Student: What surface of the target does the binder cover?

Tutor: The target is a NIPSNAP domain-containing protein from the Terrabacteria group. The binder, a nanobody, covers a patch where helices meet strands, rich in aromatic side chains.

Student: Here are the starting sequences, numbered sequentially along each chain rather than by an antibody scheme.

Target: MKVFHGTTWNVKPDRMGDFIKYCAKAAELHKSLGAEDVRLMSTIAGGPQTQFMYVMVVESEEAFGSLMKTLNNSAEWSALNKEFFADPCGEVVNASLRQDIFS

Nanobody: QVQLVETGGGSVQAGDSLTLSCAASERSISSLDLGWYRQVPGKEREPVAALQSLTGQTNYADSVEGRFTISRDNAKNTMYLRMSSLKPEDTAVYYCAAGQGSVIFPSFNYWGQGTQVTVSS

Computed backbone of the complex, before any changes:
Amino acid sequence: MKVFHGTTWNVKPDRMGDFIKYCAKAAELHKSLGAEDVRLMSTIAGGPQTQFMYVMVVESEEAFGSLMKTLNNSAEWSALNKEFFADPCGEVVNASLRQDIFS
Amino acid sequence: QVQLVETGGGSVQAGDSLTLSCAASERSISSLDLGWYRQVPGKEREPVAALQSLTGQTNYADSVEGRFTISRDNAKNTMYLRMSSLKPEDTAVYYCAAGQGSVIFPSFNYWGQGTQVTVSS
């Protein structure tokens, strides 16, 4: 069934715009390489205002594994990660891979 | 929680090679993003190398690309930084780092105590 990979990020307050731009590029690439959907969500209430959640939806566990292999071989992905790594604007608080029981 | 301990630092001459080790405990490194940072006194910590656990992808700072290699041995629960063609500019305290695996960018929450690398002309 569909799987959801979610990561929660704490982002530096003065770098939230940069983080959103990085995630927009990552989302476009993830979708072009087989992700069914990608969402980037900010906190309205119930946590830090600098906290974001990035969710990637793929159609199966097999599709998730294939996407990870494709990303490893992607020059565009490597370039994006290198740019983020040079001056990181946030850190991961939590990550999960879950399946949608209703799908 | 992950405990990280660096070893292998020391003094070497320009052009030499050196391998740093970072032993992890309490948790397997196979599911973690891994990294190395360095810091010169009076300056901010700077990124050196990263390995993204989910994709296997590695990234390096421009100043070390082609000379340094990050790797891991899951059986020993240890990550490494192999440094070759060392330059005086590589003199710093080196920190290993680890964090929860991510599908987008490697990120680090756990840090070692650091090991000194000194490269003489």
């Amino acid at each position: 069934m569909k799987v959801f990979h979610g990561t929660t990020w704490n982002v530096k307050p003065d770098r939230m715009g940069d983080f959103i731009k990085y995630c927009a590029k990552a989302a476009e690439l993830h979708k072009s390489l087989g992700a069914e959907d990608v969402r980037l969500m900010s906190t309205i209430a119930g946590g830090p205002q600098t906290q974001f959640m990035y969710v990637m939806v793929v159609e199966s566990e097999e599709a998730f594994g294939s996407l990870m292999k494709t990303l490893n071989n992607s020059a565009e992905w490597s370039a994006l990660n290198k740019e983020f790594f040079a001056d990181p604007c946030g850190e991961v608080v939590n990550a999960s891979l879950r399946q949608d029981i209703f799908s | 929680q992950v405990q990280l301990v660096e070893t292998g630092g020391g003094s070497v001459q320009a052009g030499d090679s050196l391998t740093l080790s970072c032993a992890a405990s309490e948790r397997s490194i196979s599911s973690l993003d891994l990294g190395w940072y360095r810091q010169v006194p009076g300056k901010e910590r700077e990124p050196v190398a990263a390995l993204q656990s989910l994709t296997g992808q590695t990234n390096y700072a421009d100043s070390v690309e082609g000379r340094f290699t990050i790797s891991r041995d899951n059986a020993k629960n240890t990550m490494y930084l192999r440094m070759s063609s060392l330059k005086p500019e590589d003199t710093a305290v080196y920190y290993c780092a680890a964090g929860q695996g991510s599908v987008i960018f490697p990120s680090f929450n756990y840090w070692g105590q650091g090991t000194q690398v000194t490269v003489s002309s």

Tutor: All structures and shifts in binding here are computed, not measured. Changes are always in the binder, and the residues they touch are the target's.

Student: The first mutant has F105N and P106V in CDR3. F105 rests against target W9, Y22, L80, N81 and F84, while P106 grazes N81 and F84.

Tutor: It ranks lower than the start, which remains the working design. V106 reaches F85, but N105 keeps only F84. A polar amide may suit this greasy pocket poorly, though losing proline could also matter.

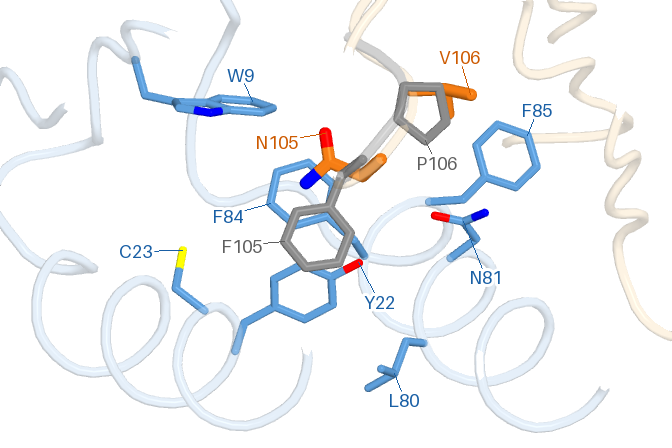
F105N and P106V near target W9, Y22, F84 and F85, with old side chains gray, new ones orange and target residues blue. In every panel, a dashed line is a polar contact in that particular model; a bond that most other predictions lack is treated as absent in the text.

Student: What about V103A with F105A? Besides F105's pocket, this involves V103, which packs against target H5, Y54, M56 and M68.

Tutor: Predicted affinity is about unchanged, so neither is kept. A103 retains M68 and its backbone hydrogen-bonds to H5 and H30, while A105 still touches Y22 and F84. New hydrogen bonds from CDR2 may offset the lost packing.

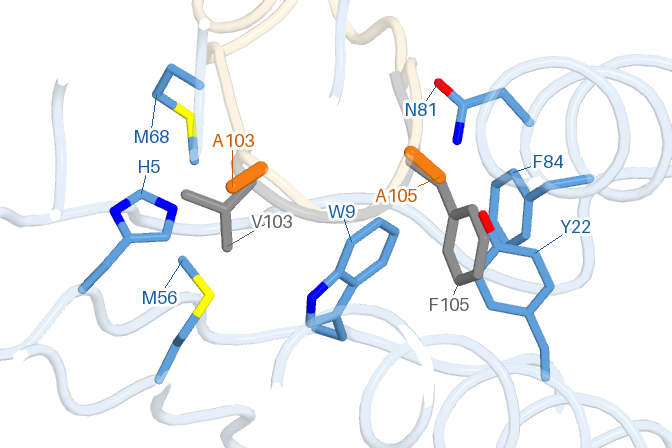
V103A and F105A near target H5, Y22, M68 and F84.

Student: And G101F with F108I? In CDR3, G101 skims target A95, and F108 skims F85 and E91.

Tutor: The pair is predicted to diminish binding sharply, and no reliable pose emerges. Perhaps a ring cannot fit where glycine sits, or F108 supports the loop.

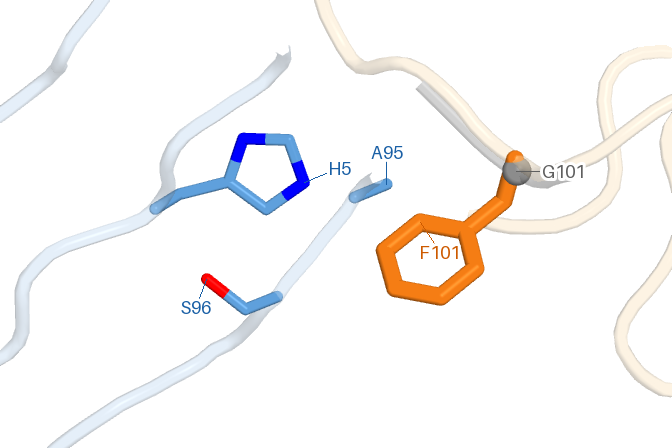
G101F near target H5, A95 and S96.

Student: How about L54G with F105L? The binder's L54, in CDR2, leans on target H5, and F105 occupies the pocket by Y22 and F84.

Tutor: This mutant underperforms badly in silico, and its placement is uncertain. Both changes remove hydrophobic surface, but their effects cannot be separated.

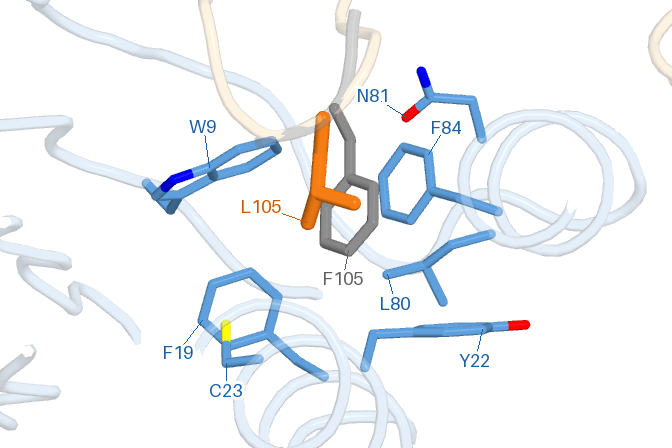
F105L near target W9, Y22, L80 and F84.

Student: Suppose L54G, at the H5 contact, comes with S102D instead. S102 in CDR3 brushes target T7, W9 and V92.

Tutor: Predicted affinity decreases, again without a trustworthy pose. Burying a charge beside W9 could be costly, although L54G, common to both mutants, is also a suspect.

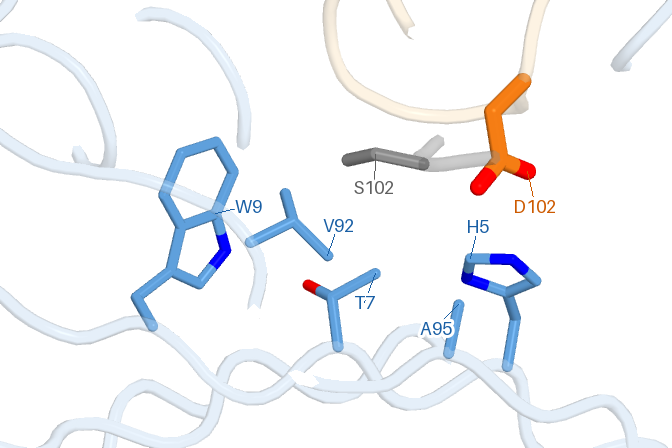
S102D near target T7, W9 and V92.

Student: What do G56L and F105Y do? The binder's G56, in CDR2, lies at the fringe of target N72, and F105 contacts W9, Y22 and their neighbors.

Tutor: They rank about level with the start and are not retained. L56 still hardly meets N72. Y105 loses W9, adds A26 and W77, and hydrogen-bonds to the Y22 backbone, so the pocket seems to accept a hydroxyl that finds a partner.

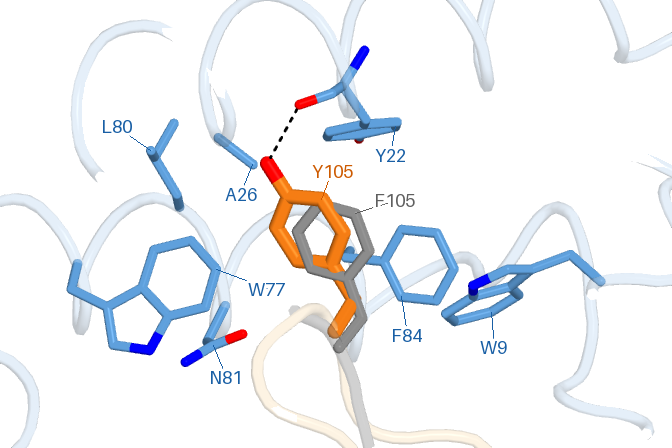
F105Y near target Y22, A26, W77 and F84.

Student: Take I104V with F105L. I104 in CDR3 nestles against target W9, Y54 and W77, and F105 shares W9.

Tutor: These are expected to reduce affinity, and the model cannot settle on a pose. Trimming adjacent side chains may leave this aromatic surface poorly filled.

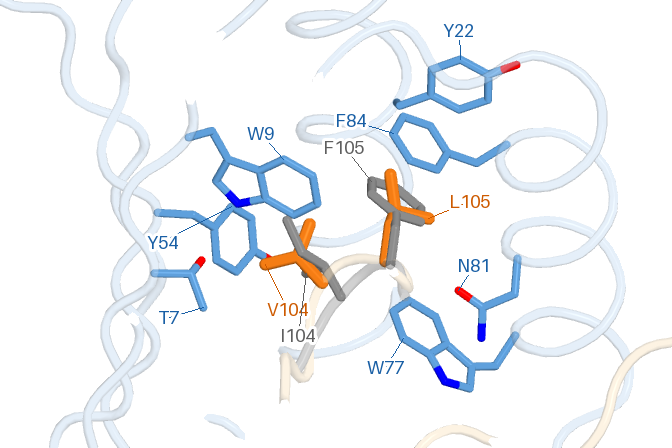
I104V and F105L near target W9, Y22, Y54 and W77.

Student: And Q57N with I104F? Q57 in CDR2 hydrogen-bonds with target L71, N72 and N81 and lies along W77 and S78. I104 touches W9, Y54 and W77.

Tutor: The mutant ranks lower, with no dependable structure. The shorter amide might miss its partners, or the ring might crowd the loop.

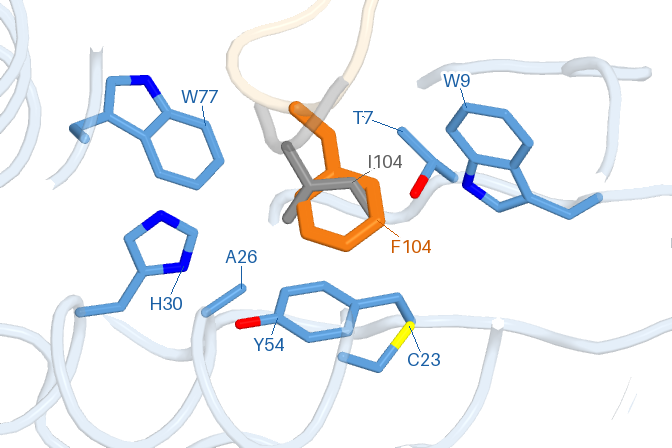
I104F near target W9, Y54 and W77.

Student: What of F105I with S107G? F105 sits by target L80 and F84, while S107 in CDR3 touches W9, E91 and V92, hydrogen-bonding to the V92 backbone.

Tutor: It underperforms in silico, and its pose is in doubt. Glycine could loosen the hold on that strand, and branched isoleucine may fit the pocket awkwardly.

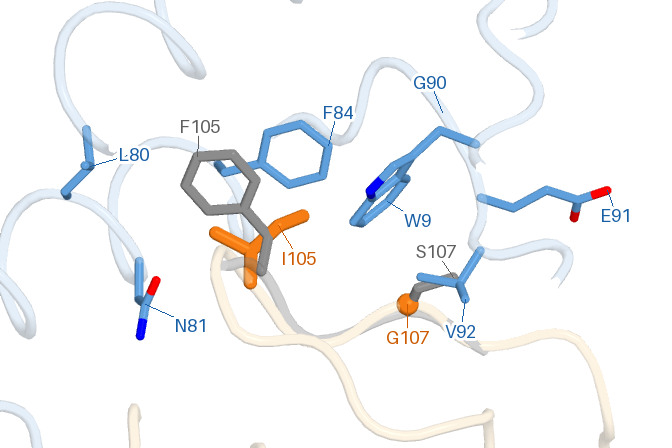
F105I and S107G near target W9, F84, E91 and V92.

Student: Consider Q100E with P106S in CDR3. Q100 packs against target A95, and P106 only grazes N81 and F84.

Tutor: Together they are predicted to boost binding, and this becomes the working design. E100 only skims V92 and A95, and S106 stays peripheral, so contacts do not explain the gain. Removing proline might let the loop relax.

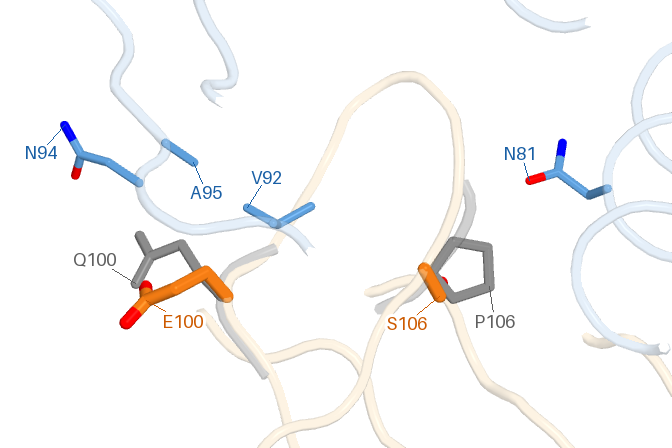
Q100E and P106S near target N81, V92 and A95.

Student: On that background, what about Q57S with V103L? Q57 contacts target L71, N72, W77 and S78, and V103 meets H5, H30, M56, F64 and M68.

Tutor: Predicted affinity decreases. S57 keeps only its backbone hydrogen bond to N72, while L103 packs as before but loses the backbone bond to H30. Serine is probably too short to cover the helix.

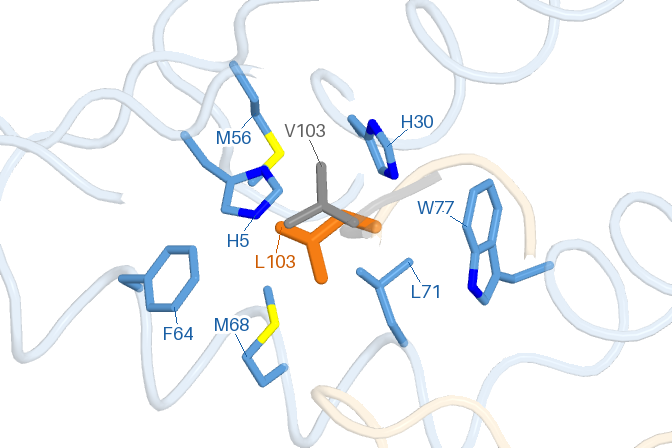
V103L near target H5, H30, M56, F64 and M68.

Student: And Q57L with I104L? Q57 has those same partners, and I104 now touches target W9, A26, H30, Y54 and W77.

Tutor: This pair outperforms the working design in silico and replaces it. L57 keeps the N72 backbone bond and lies against S78 and N81, while L104 packs against just W9 and Y54. Binder Q52 gains a hydrogen bond to N81. Leucine's shape may fit better at either site, but neither change is tested alone.

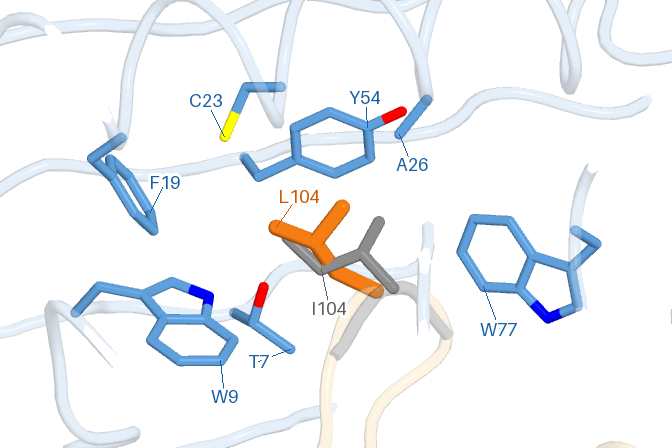
I104L near target W9, A26, Y54 and W77.

Student: How do G56N and L104F fare? Binder G56 is marginal to target N72, and L104 rests on W9 and Y54.

Tutor: They are expected to reduce affinity. N56 stays marginal, and F104 adds T7, C23, A26, H30 and W77, yet binder Q52 loses its hydrogen bonds to W77 and N81. The ring may gain contacts at its neighbors' expense.

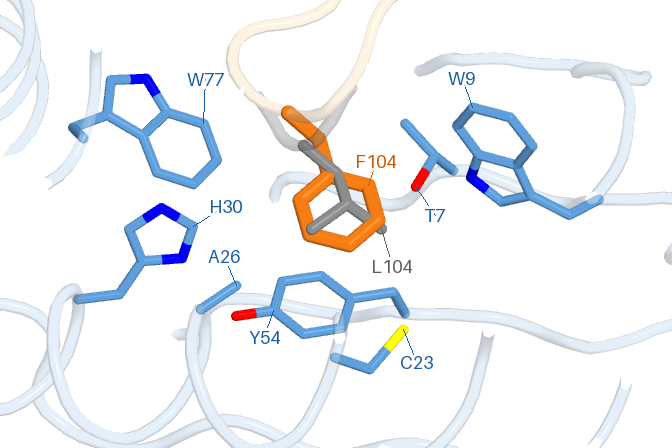
L104F near target W9, C23, H30, Y54 and W77.

Student: What about L54F with F108M? Binder L54 touches target H5 and M68, and F108 just brushes F85.

Tutor: Predicted affinity holds roughly steady, and the working design stays. F54 adds F64, while M108 has no lasting target contact. This hydrophobic patch appears to have room for a ring, without evident benefit.

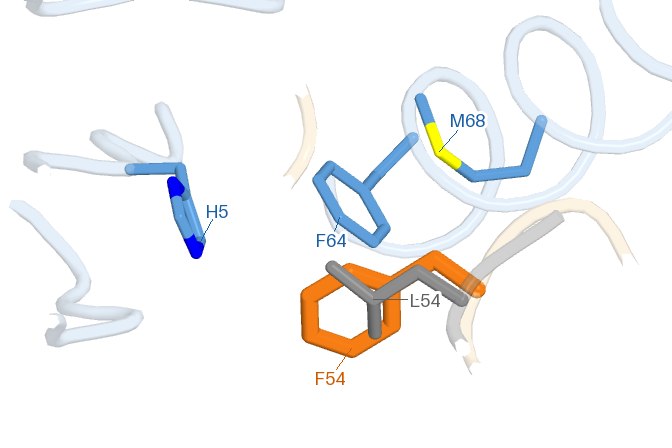
L54F near target H5, F64 and M68.

Student: And G56A with L57F? Binder G56 skims target N72, and L57 bonds to it through the backbone while covering S78 and N81.

Tutor: That ranks far lower. A56 still scarcely touches N72. F57 keeps S78 and N81 but loses the N72 bond, and binder Q52 and N59 both lose contact with N81. The ring may disturb how CDR2 sits on the helix.

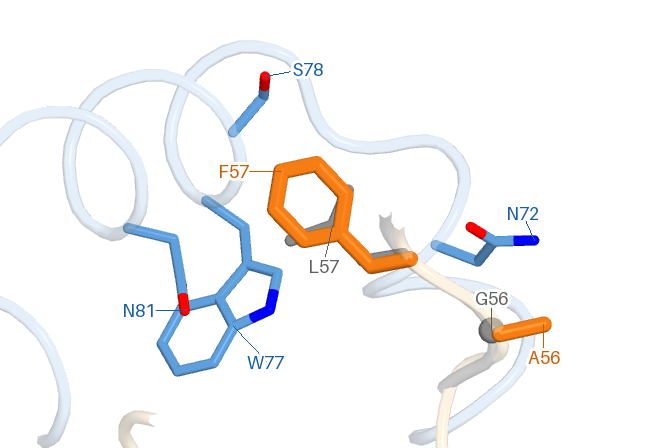
G56A and L57F near target N72, S78 and N81.

Student: Take V103I with S107Y. V103 packs against target H5, Y54, M56, F64 and M68, and S107 touches E91 and bonds to the V92 backbone.

Tutor: The combination is predicted to diminish binding. I103 loses F64, and Y107 lies over P88, G90 and E91 without the V92 bond. Tyrosine's hydroxyl probably extends too far to replace serine's.

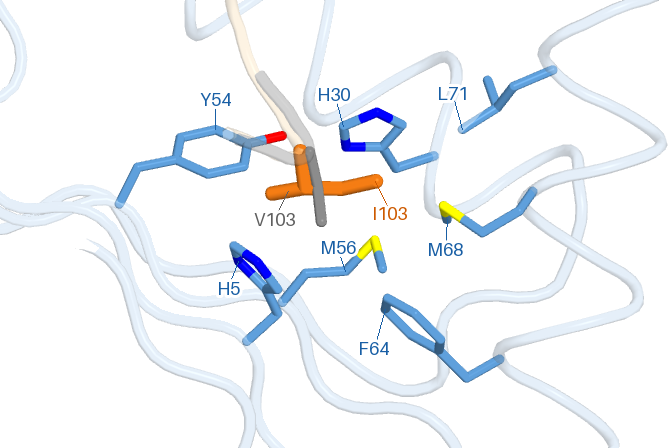
V103I near target H5, Y54, M56, F64 and M68.

Student: What of V103L with L104Y? V103 sits in that same cluster around target M56, and L104 touches W9 and Y54.

Tutor: Predicted affinity decreases steeply. L103 loses Y54. Y104 adds C23, A26, H30 and W77 and hydrogen-bonds to the C23 backbone, but binder Q52 loses its W77 bond, and L54 and T55 lose M68. The added bulk may push CDR2 away.

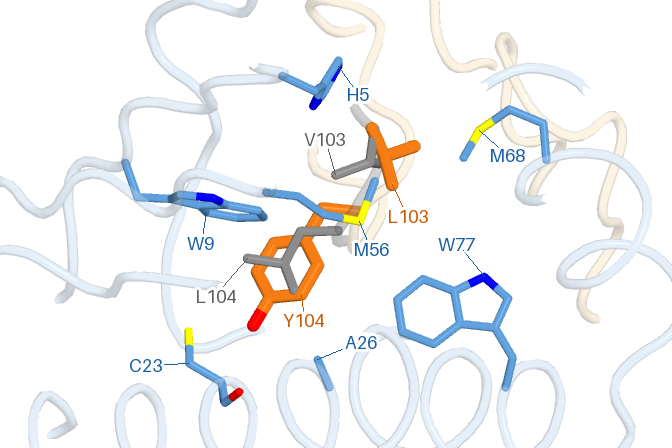
V103L and L104Y near target W9, C23, M56 and W77.

Student: And Q52N with G101A? Q52 in CDR2 hydrogen-bonds to target W77 and N81, and G101 grazes H5 and A95.

Tutor: These are expected to enhance affinity, and both are kept. N52 makes no persistent target contact and A101 remains peripheral, although binder T55 gains a backbone hydrogen bond to N72. The contacts hardly explain the result, but alanine might steady CDR3.

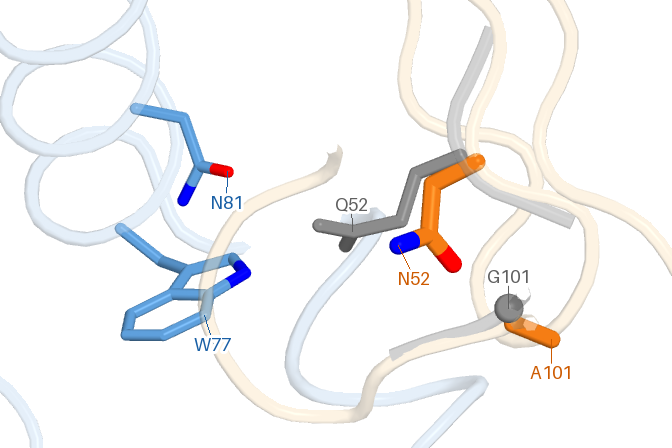
Q52N and G101A, with target W77 and N81.

Student: Which design is best overall?

Tutor: That one, carrying Q52N, Q57L, Q100E, G101A, I104L and P106S. It ranks far higher than the start, with a confidently predicted interface.

Final design: QVQLVETGGGSVQAGDSLTLSCAASERSISSLDLGWYRQVPGKEREPVAALNSLTGLTNYADSVEGRFTISRDNAKNTMYLRMSSLKPEDTAVYYCAAGEASVLFSSFNYWGQGTQVTVSS

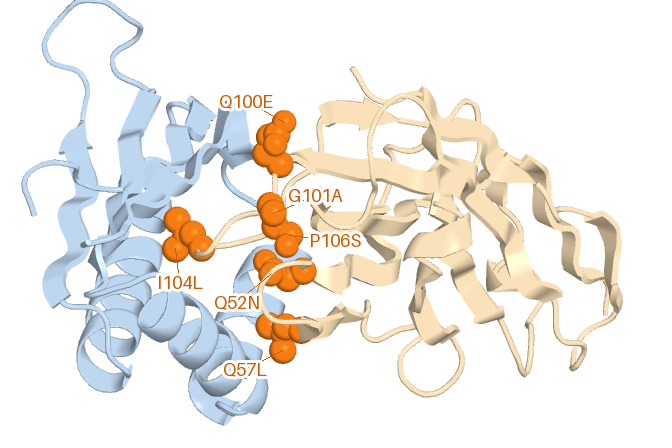
The final complex, with the target pale blue, the binder pale orange and changed side chains as orange spheres.

Student: So what does this target want from a binder?

Tutor: The predictions favor a compact hydrophobic stretch in CDR3: V103 against target H5, M56, F64 and M68, L104 against W9 and Y54, and F105 against Y22, L80 and F84. Tyrosine or even alanine at 105 appears tolerated in the pairings tried. Small, polar S107 hydrogen-bonds to the target's V92 backbone.

In CDR2, they favor a hydrophobic residue at 54 beside target M68, T55 bonded to N72, and leucine at 57 over S78 and N81. Binder P47, A50 and N59 cover target F85, while acidic D62 and E65 form salt bridges with K82, though none of these five is varied.

They disfavor mutants with rings at binder 57, 101, 104 or 107, larger side chains at 103, glycine at 54, or leucine, isoleucine or asparagine at 105. Because changes come in pairs, each preference is an inference, but fit seems to matter more than extra contacts.